The HicB-family antitoxin: which binder mutations were predicted to help

The only tryptophan in this target sits on a β-strand, inside the site where the binder was modelled. Around it the surface is mixed: small and greasy strand residues, a few acidic ones, a loop rich in proline and glycine, and a helix carrying a tyrosine and a glutamate. The target is a type II toxin-antitoxin system HicB family antitoxin from bacteria; such proteins neutralize a partner toxin, HicA, that cleaves RNA.

Target sequence: MSDYVVVFERAEDGGWGAYLPDLPGVVALGTSQDEVSDRIREAVDAYAKEMTEIGQPLPKPIATTGTIQAA

The binder is a 77-residue minibinder built from helices.

Starting design: SKEAEAQARIFVQNVSSPKDAKRAFRLLFKQEDDVLELLEMARAMYKEKKENGEDSEEIDEILEFIDELIKDYRENQ

Backbone model:
Amino acid sequence: MSDYVVVFERAEDGGWGAYLPDLPGVVALGTSQDEVSDRIREAVDAYAKEMTEIGQPLPKPIATTGTIQAA
Amino acid sequence: SKEAEAQARIFVQNVSSPKDAKRAFRLLFKQEDDVLELLEMARAMYKEKKENGEDSEEIDEILEFIDELIKDYRENQ
């Protein structure tokens, strides 16, 4: 089991999106961050199932998070 | 590739409206420099959904958007 970083992004119209730096192509959209959090988890689970079915390993999680306060 | 096929399948499963498709592809372009294979596979999967009797009007809009993206990508190579 691997822990992947998720990046949540608010859209211009107030909706939300998410992606993972280590899982290209896996994205989710929703109307709230909570909804997107559920959907990105589902998307990652589905991606992992697909990769297993084709005999490919999941990418190694190498991303981490940090925050920097801008002036 | 089989990885691109898996990516496209997950994308198509989670993106069913033209508005969501435009936003979802924008997120993908942040992650990848070369998304042509993904776009082509997603296009095929949306066409399959249309052949299986899903709502074709929205799928047609998504397909038009994907076709525009593929054309722009190939012309700017």

In target numbering the tryptophan is W16, the acidic strand residue is E9, the loop runs from L20 to V26, and the helix carries Y47 and E50. The structures were all modelled, and the effect of each mutation was computed from scores of the interface, with no experiment behind either. Each candidate was compared with the working design, the best version so far, which at the outset was the starting design.

The first candidate combined K2L and Q7R, both on the binder's helix 1. The starting design had no confidently predicted placement on the target, so neither K2 nor Q7 could be assigned a contact. Predicted binding was essentially unchanged, and the working design stayed as it was. L2 and R7 could not be placed with confidence either, so the contacts offer no explanation.

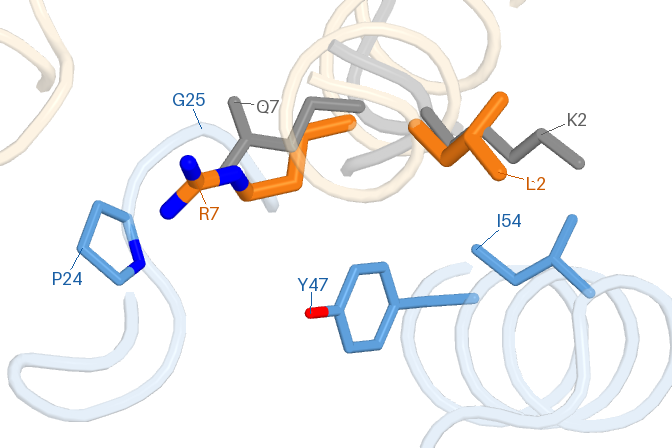
Close-up of K2L and Q7R, with the old side chains in gray, the new ones in orange and the target's P24, G25, Y47 and I54 in blue. In every panel, a dashed line is a polar contact in that particular model; a bond that most other predictions lack is treated as absent in the text.

The next candidate paired E3I with N14A, again on helix 1. Both old residues, E3 and N14, still lacked a confident placement. Predicted binding was improved, and both mutations were carried forward. In the new model the binder's I3 lay against the target's Q56, and A14 against the target's V27. Swapping a charged and a polar side chain for nonpolar ones probably suited this surface, but the two mutations were not tested apart.

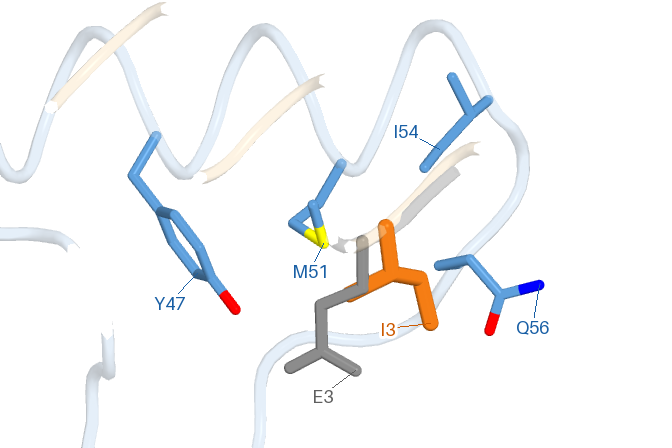
Close-up of E3I, with the target's Y47, M51, I54 and Q56.

R26K changed one basic residue for another on helix 2. R26 had no lasting contact with the target in the working design. Predicted binding was unchanged, so R26 was kept. K26 had no lasting contact either, and since both side chains carry a positive charge, a neutral result is unsurprising.

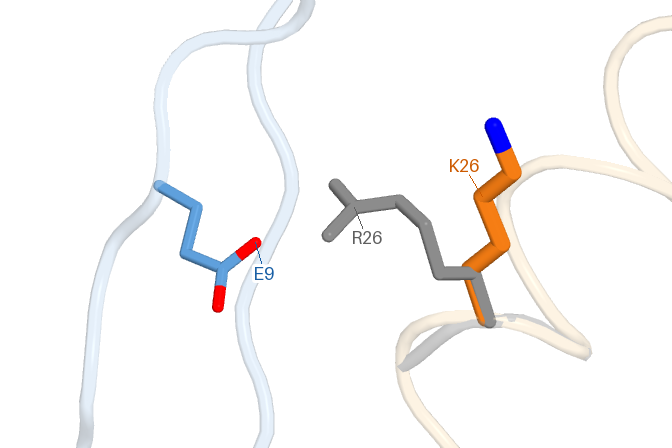
Close-up of R26K, with the target's E9.

R23F was also on helix 2. The binder's R23 formed a salt bridge with the target's D13 and rested against L29. With phenylalanine there, predicted binding was improved, and F23 joined the working design. F23 gave up the salt bridge but packed against the target's A11, W16, G17 and L29, while the binder's L27 picked up a contact with E9. The likely reason is that an aromatic side chain suits this mostly nonpolar patch better than a charged one.

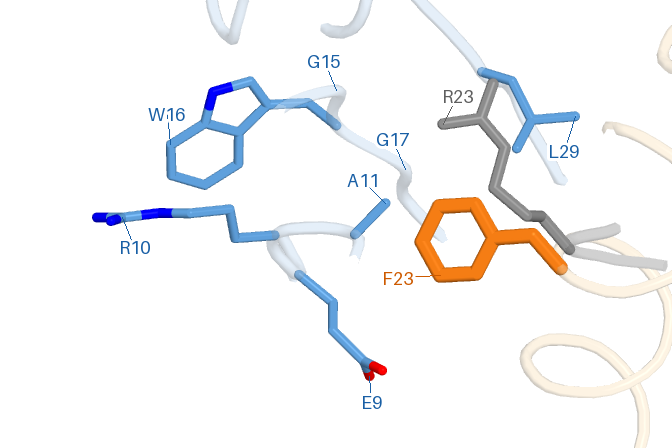
Close-up of R23F, with the target's E9, R10, A11, G15, W16, G17 and L29.

L38Q moved to helix 3, where the binder's L38 made only marginal contact with the target's G25. Predicted binding was reduced, and L38 stayed. Q38 made the same marginal contact, but there were shifts nearby. The binder's Q7 left off packing against P24 and instead hydrogen-bonded to its backbone and packed against G25; L28 gained G25, and F11 lost V27. A polar side chain may be less at home here than leucine, though the contacts do not settle it.

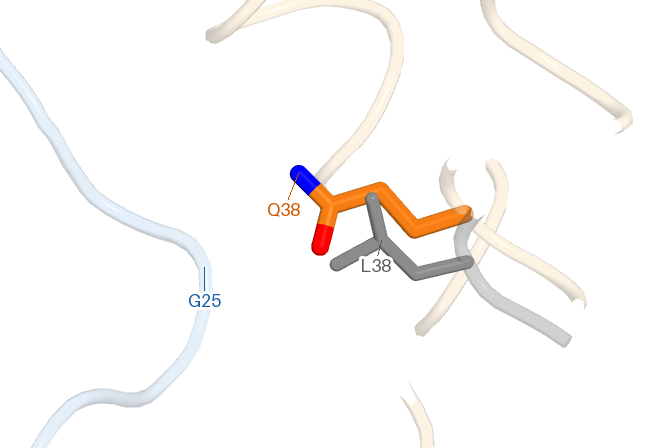
Close-up of L38Q, with the target's G25.

L28R placed a positive charge on helix 2. The binder's L28 had only slight contact with the target's G25 and V27. Even so, predicted binding was greatly reduced, and the mutation was dropped. R28 had no confident placement on the target. The loss was far larger than L28's few contacts would suggest; a plausible reading is that a long, charged side chain is poorly tolerated where a nonpolar one had been.

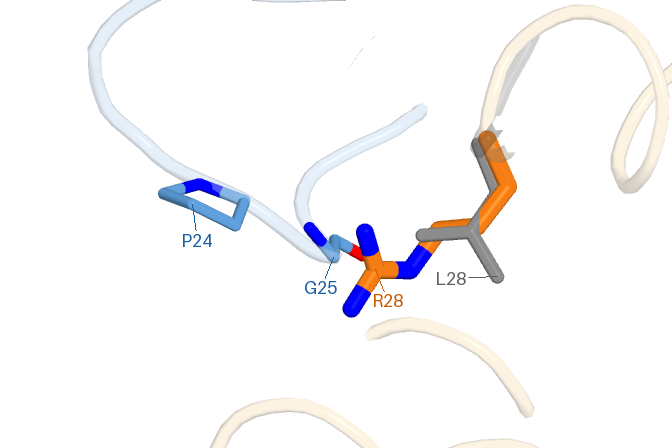
Close-up of L28R, with the target's P24 and G25.

E32T fell in the loop after helix 2, where the binder's E32 packed against the target's P24. Predicted binding was greatly improved, and T32 was carried forward. T32 packed against the same proline, so the list of contacts does not account for so large a gain. Removing a negative charge beside a nonpolar residue is one possible contribution.

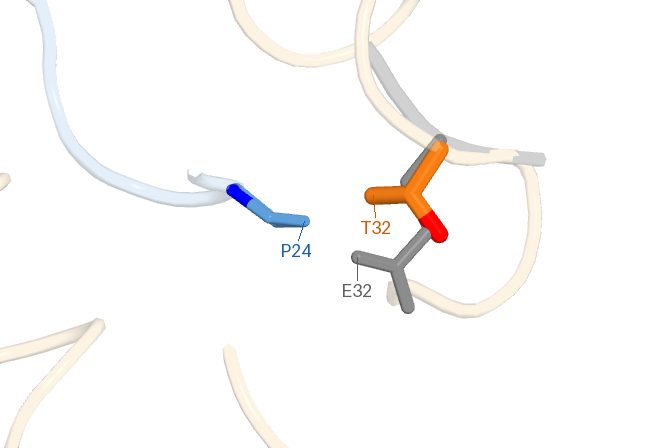
Close-up of E32T, with the target's P24.

The following candidate joined A14Y on helix 1 with K19H at the start of helix 2. The binder's A14 packed against the target's V27, while K19 packed against D13 and formed a salt bridge with it. Predicted binding was greatly reduced, and neither mutation was kept. Y14 met A43 instead of V27, and H19 held D13 through a hydrogen bond and packing, without the salt bridge. Elsewhere the binder's A6 lost E50, I10 lost V26 and F11 lost G25. The much larger tyrosine may have disturbed helix 1, but the pair cannot be untangled.

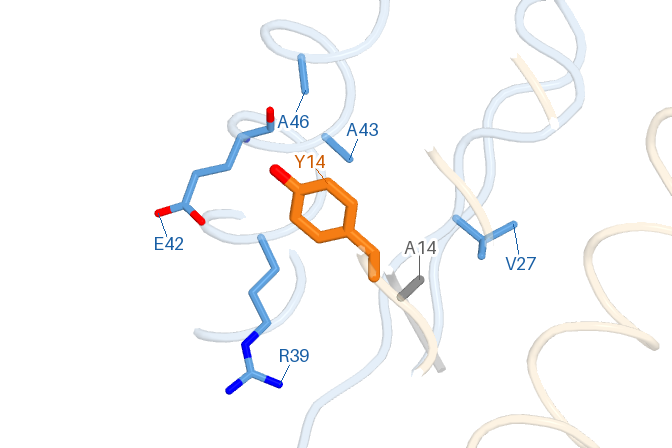
Close-up of A14Y, with the target's V27, R39, E42, A43 and A46.

Another pair combined Q7V on helix 1 with L27W on helix 2. The binder's Q7 packed against the target's P24, and L27 against E9, G17, Y19 and V27. Predicted binding was greatly reduced, so Q7 and L27 both remained. V7 touched G25 and Y47 instead of P24, while W27 kept E9 and Y19 but lost G17 and V27. The binder's I10 also lost V26, F11 lost G25 and F23 lost W16. Tryptophan may simply be too bulky at position 27, though Q7V could share the blame.

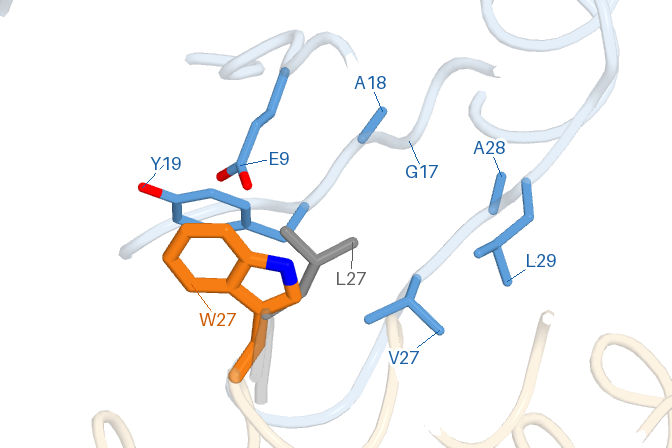
Close-up of L27W, with the target's E9, G17, A18, Y19, V27, A28 and L29.

R9K and I10V were tried together on helix 1. The binder's R9 packed against the target's E50 and formed a salt bridge with it; I10 packed against V26, A46 and Y47. Predicted binding was about the same, and the working design was left alone. K9 kept both the packing and the salt bridge, as its matching charge allows. V10 held A46 and Y47 but lost V26, and the binder's A6 lost E50, without a clear penalty.

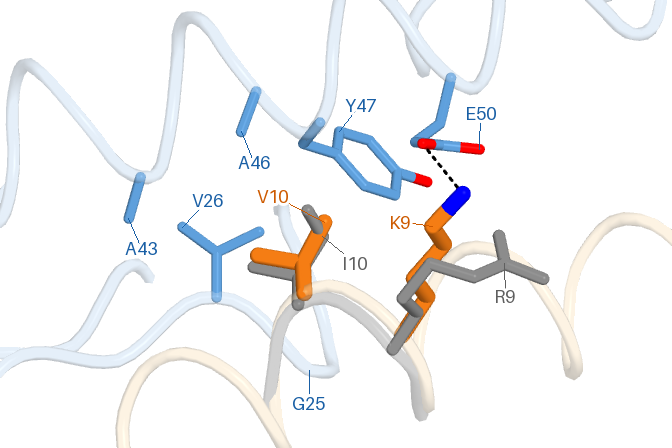
Close-up of R9K and I10V, with the target's G25, V26, A43, A46, Y47 and E50.

Q7G on helix 1 came together with V35P at helix 3. The binder's Q7 packed against the target's P24, and V35 had no lasting contact with the target. Predicted binding was improved, and both mutations entered the working design. G7 kept only faint contact with P24, G25 and Y47, and P35 still had none that lasted. Nearby, the binder's A6 gained Y47 and I10 gained A43. Losing the glutamine side chain may have made room for those neighbours, but how much either mutation contributed is unknown.

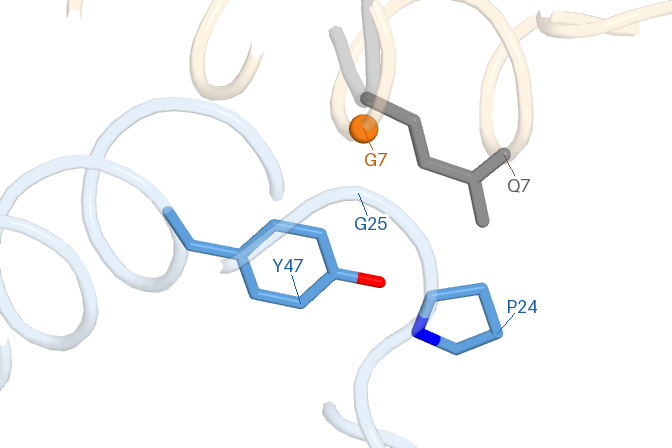
Close-up of Q7G, with the target's P24, G25 and Y47.

K2L was now tried alone. By this stage the binder's K2 had a defined contact, packing against the target's I54. Predicted binding was unchanged, and K2 was retained. L2 made only light contact with I54 and Q56, so the nonpolar side chain gained no clear hold there.

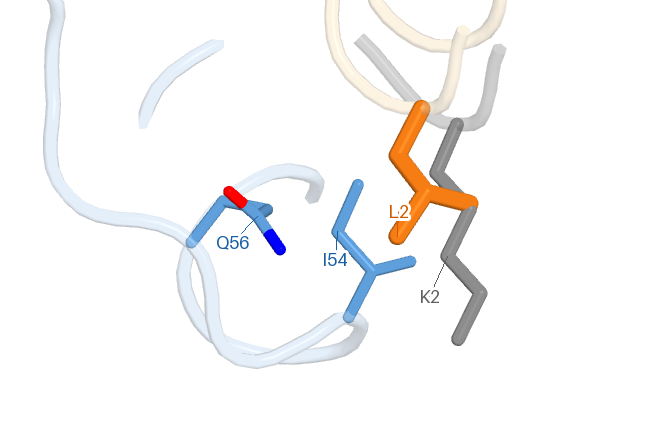
Close-up of K2L, with the target's I54 and Q56.

Q31P concerned one of the best-connected residues on helix 2. The side chain of the binder's Q31 hydrogen-bonded to the backbone of the target's L20, L23, G25 and V26, and packed against Y19 and P24. Predicted binding was greatly reduced, and Q31 stayed. P31 had no confident placement. Proline's side chain has no polar group with which to replace those hydrogen bonds, which is the likeliest reason for the loss.

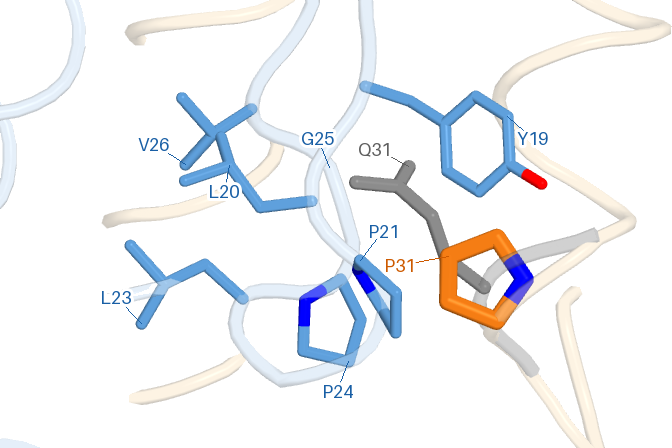
Close-up of Q31P, with the target's Y19, L20, P21, L23, P24, G25 and V26.

R9K was then tested by itself. The binder's R9 still packed against the target's E50 and formed a salt bridge with it. Predicted binding was about the same, and R9 was kept. K9 made both interactions too, which fits a site that mainly asks for a positive charge. The salt bridge between the binder's R26 and the target's E9 disappeared from the model, with no clear cost.

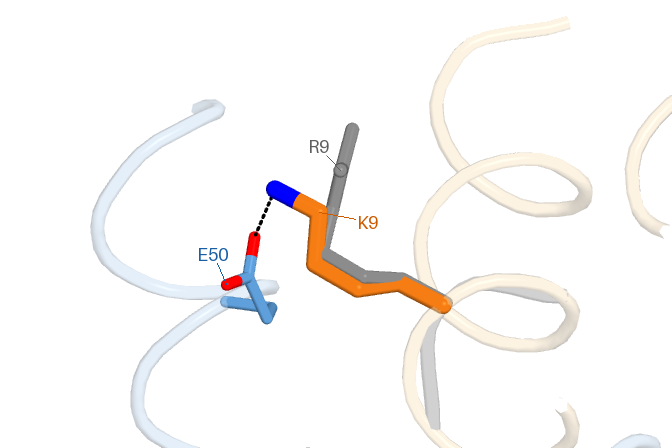
Close-up of R9K, with the target's E50.

I10V was also tested singly. The binder's I10 packed against the target's V26, A43, A46 and Y47. There was no real change in predicted binding, so isoleucine remained. V10 kept all four contacts, as might be expected of a slightly smaller nonpolar side chain, although the binder's A14 lost its contact with V27.

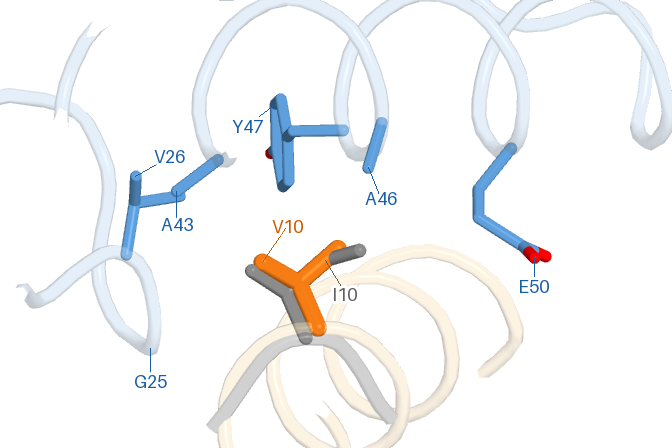
Close-up of I10V, with the target's G25, V26, A43, A46, Y47 and E50.

M45L lay on helix 3, where the binder's M45 had no lasting contact with the target. Predicted binding was unchanged, and the methionine stayed. L45 did not reach the target either. The salt bridge between the binder's R26 and the target's E9 was again missing, but one nonpolar residue had replaced another away from the interface, so little effect would be expected.

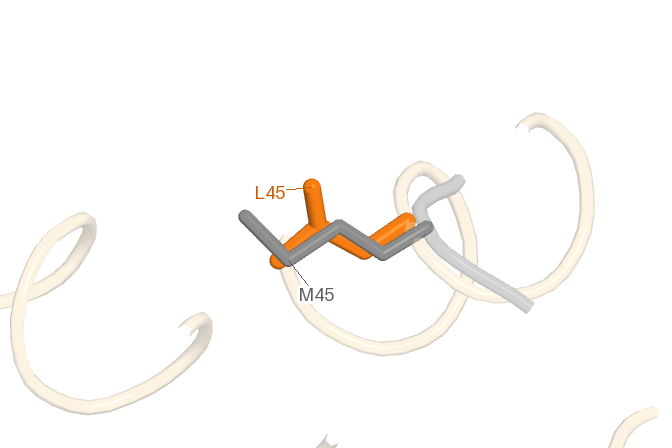
Close-up of M45L, where no target residue is close enough to be drawn.

R9K and I10V were paired once more, this time on the updated working design. The binder's R9 packed against and salt-bridged the target's E50; I10 packed against V26, A43, A46 and Y47. Predicted binding again came out about the same, and neither mutation was adopted. K9 and V10 preserved all of those contacts, in keeping with their similar charge and polarity. The binder's F11 lost its backbone-to-backbone hydrogen bond with G25, and A14 lost V27.

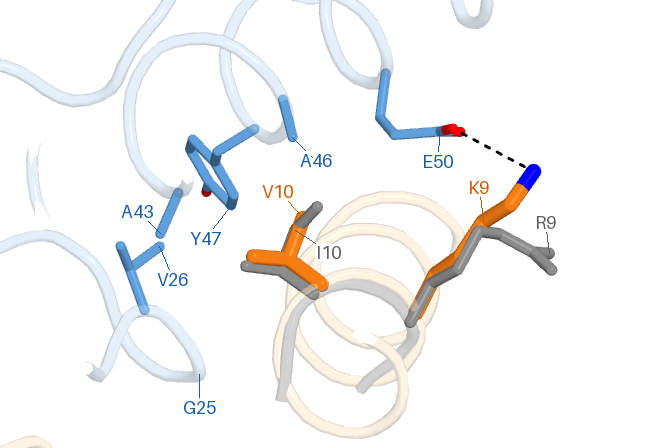
Close-up of R9K and I10V, with the target's G25, V26, A43, A46, Y47 and E50.

V15I was in the loop between helices 1 and 2, where the binder's V15 made faint contact with the target's V27 and L29. Predicted binding was unchanged, and V15 was kept. I15 had no lasting contact, so the extra bulk brought nothing visible, and losing so weak a contact made no clear difference.

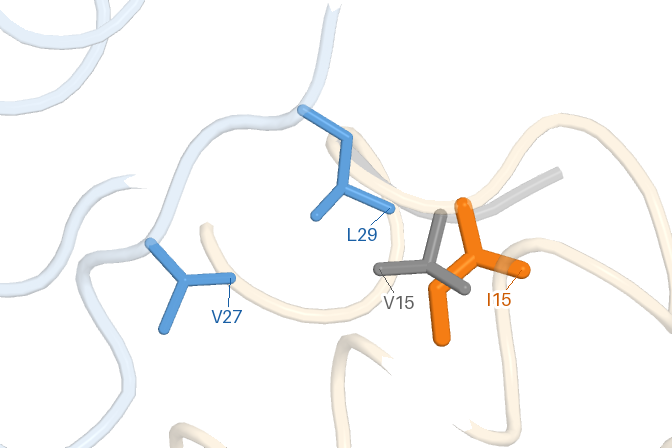
Close-up of V15I, with the target's V27 and L29.

L27R and Q31R put two positive charges on helix 2. The binder's L27 packed against the target's G17, Y19 and V27, while Q31 packed against Y19 and P24 and hydrogen-bonded through its side chain to the backbone of L20, L23, G25 and V26. Predicted binding was greatly reduced, and both mutations were rejected. Neither arginine had a confident placement. A charge in place of L27 and the loss of glutamine's hydrogen bonds are both plausible causes, but the pair does not separate them.

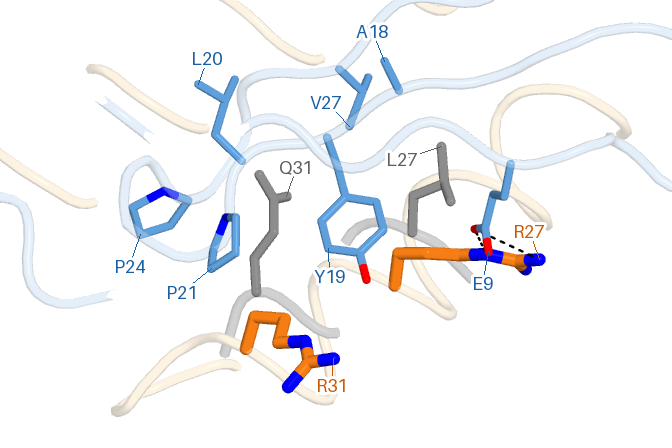
Close-up of L27R and Q31R, with the target's E9, A18, Y19, L20, P21, P24 and V27.

No further mutation was tried, so the best design overall was the working design that carried E3I, Q7G, N14A, R23F, E32T and V35P.

Final design: SKIAEAGARIFVQAVSSPKDAKFAFRLLFKQTDDPLELLEMARAMYKEKKENGEDSEEIDEILEFIDELIKDYRENQ

Its predicted binding was greatly improved over the starting design, and its interface was modelled with confidence, where the start had no confident placement at all.

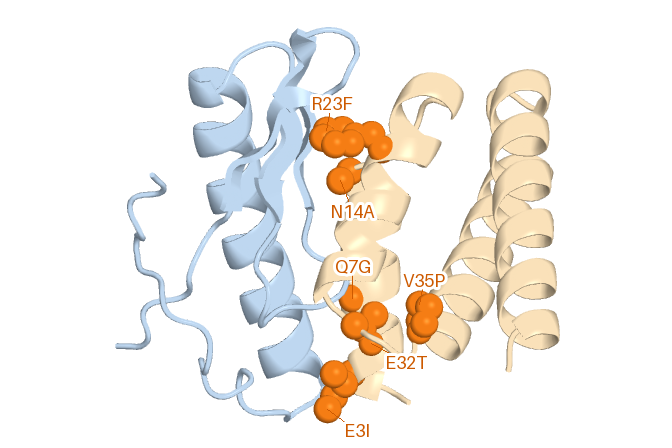
The whole final complex, with the target in pale blue, the binder in pale orange and the side chains that differ from the start as orange spheres.

Taken together, the predictions favor a binder that lays helices 1 and 2 across the site, with a lighter touch from helix 3. On helix 1, position 10 wants a medium-sized nonpolar side chain against the target's V26, A43, A46 and Y47; isoleucine and valine served equally well. Position 9 wants a positive charge for E50, from either arginine or lysine. A small alanine at position 14 fits beside V27, whereas tyrosine there was part of a much weaker pair. I3, which meets M51 in the final model, and G7 both arrived in improved pairs, so their own shares remain uncertain.

On helix 2, the clearest preference is for phenylalanine at position 23, against the target's E9, A11, G17 and L29. Q31 is the other firm anchor: its side chain bonds to the loop backbone, and proline in its place was heavily penalized. Leucine at position 27 packs against G17, Y19 and V27; tryptophan and arginine there both appeared in much weaker candidates, though never alone. K30 and R26 both form salt bridges with E9, but the one from R26 came and went without a clear effect.

The predictions advise against arginine at position 28 and glutamine at position 38, even though the leucines there touch the target only lightly. Next to P24, threonine at position 32 was strongly preferred to glutamate. Positions 2, 15 and 45 tolerated the conservative or nonpolar swaps tried, so they look like poor places to seek large gains. The broader lesson is to match nonpolar side chains to the strand and helix surface, keep positive charge for E9 and E50, and protect the glutamine that holds the loop.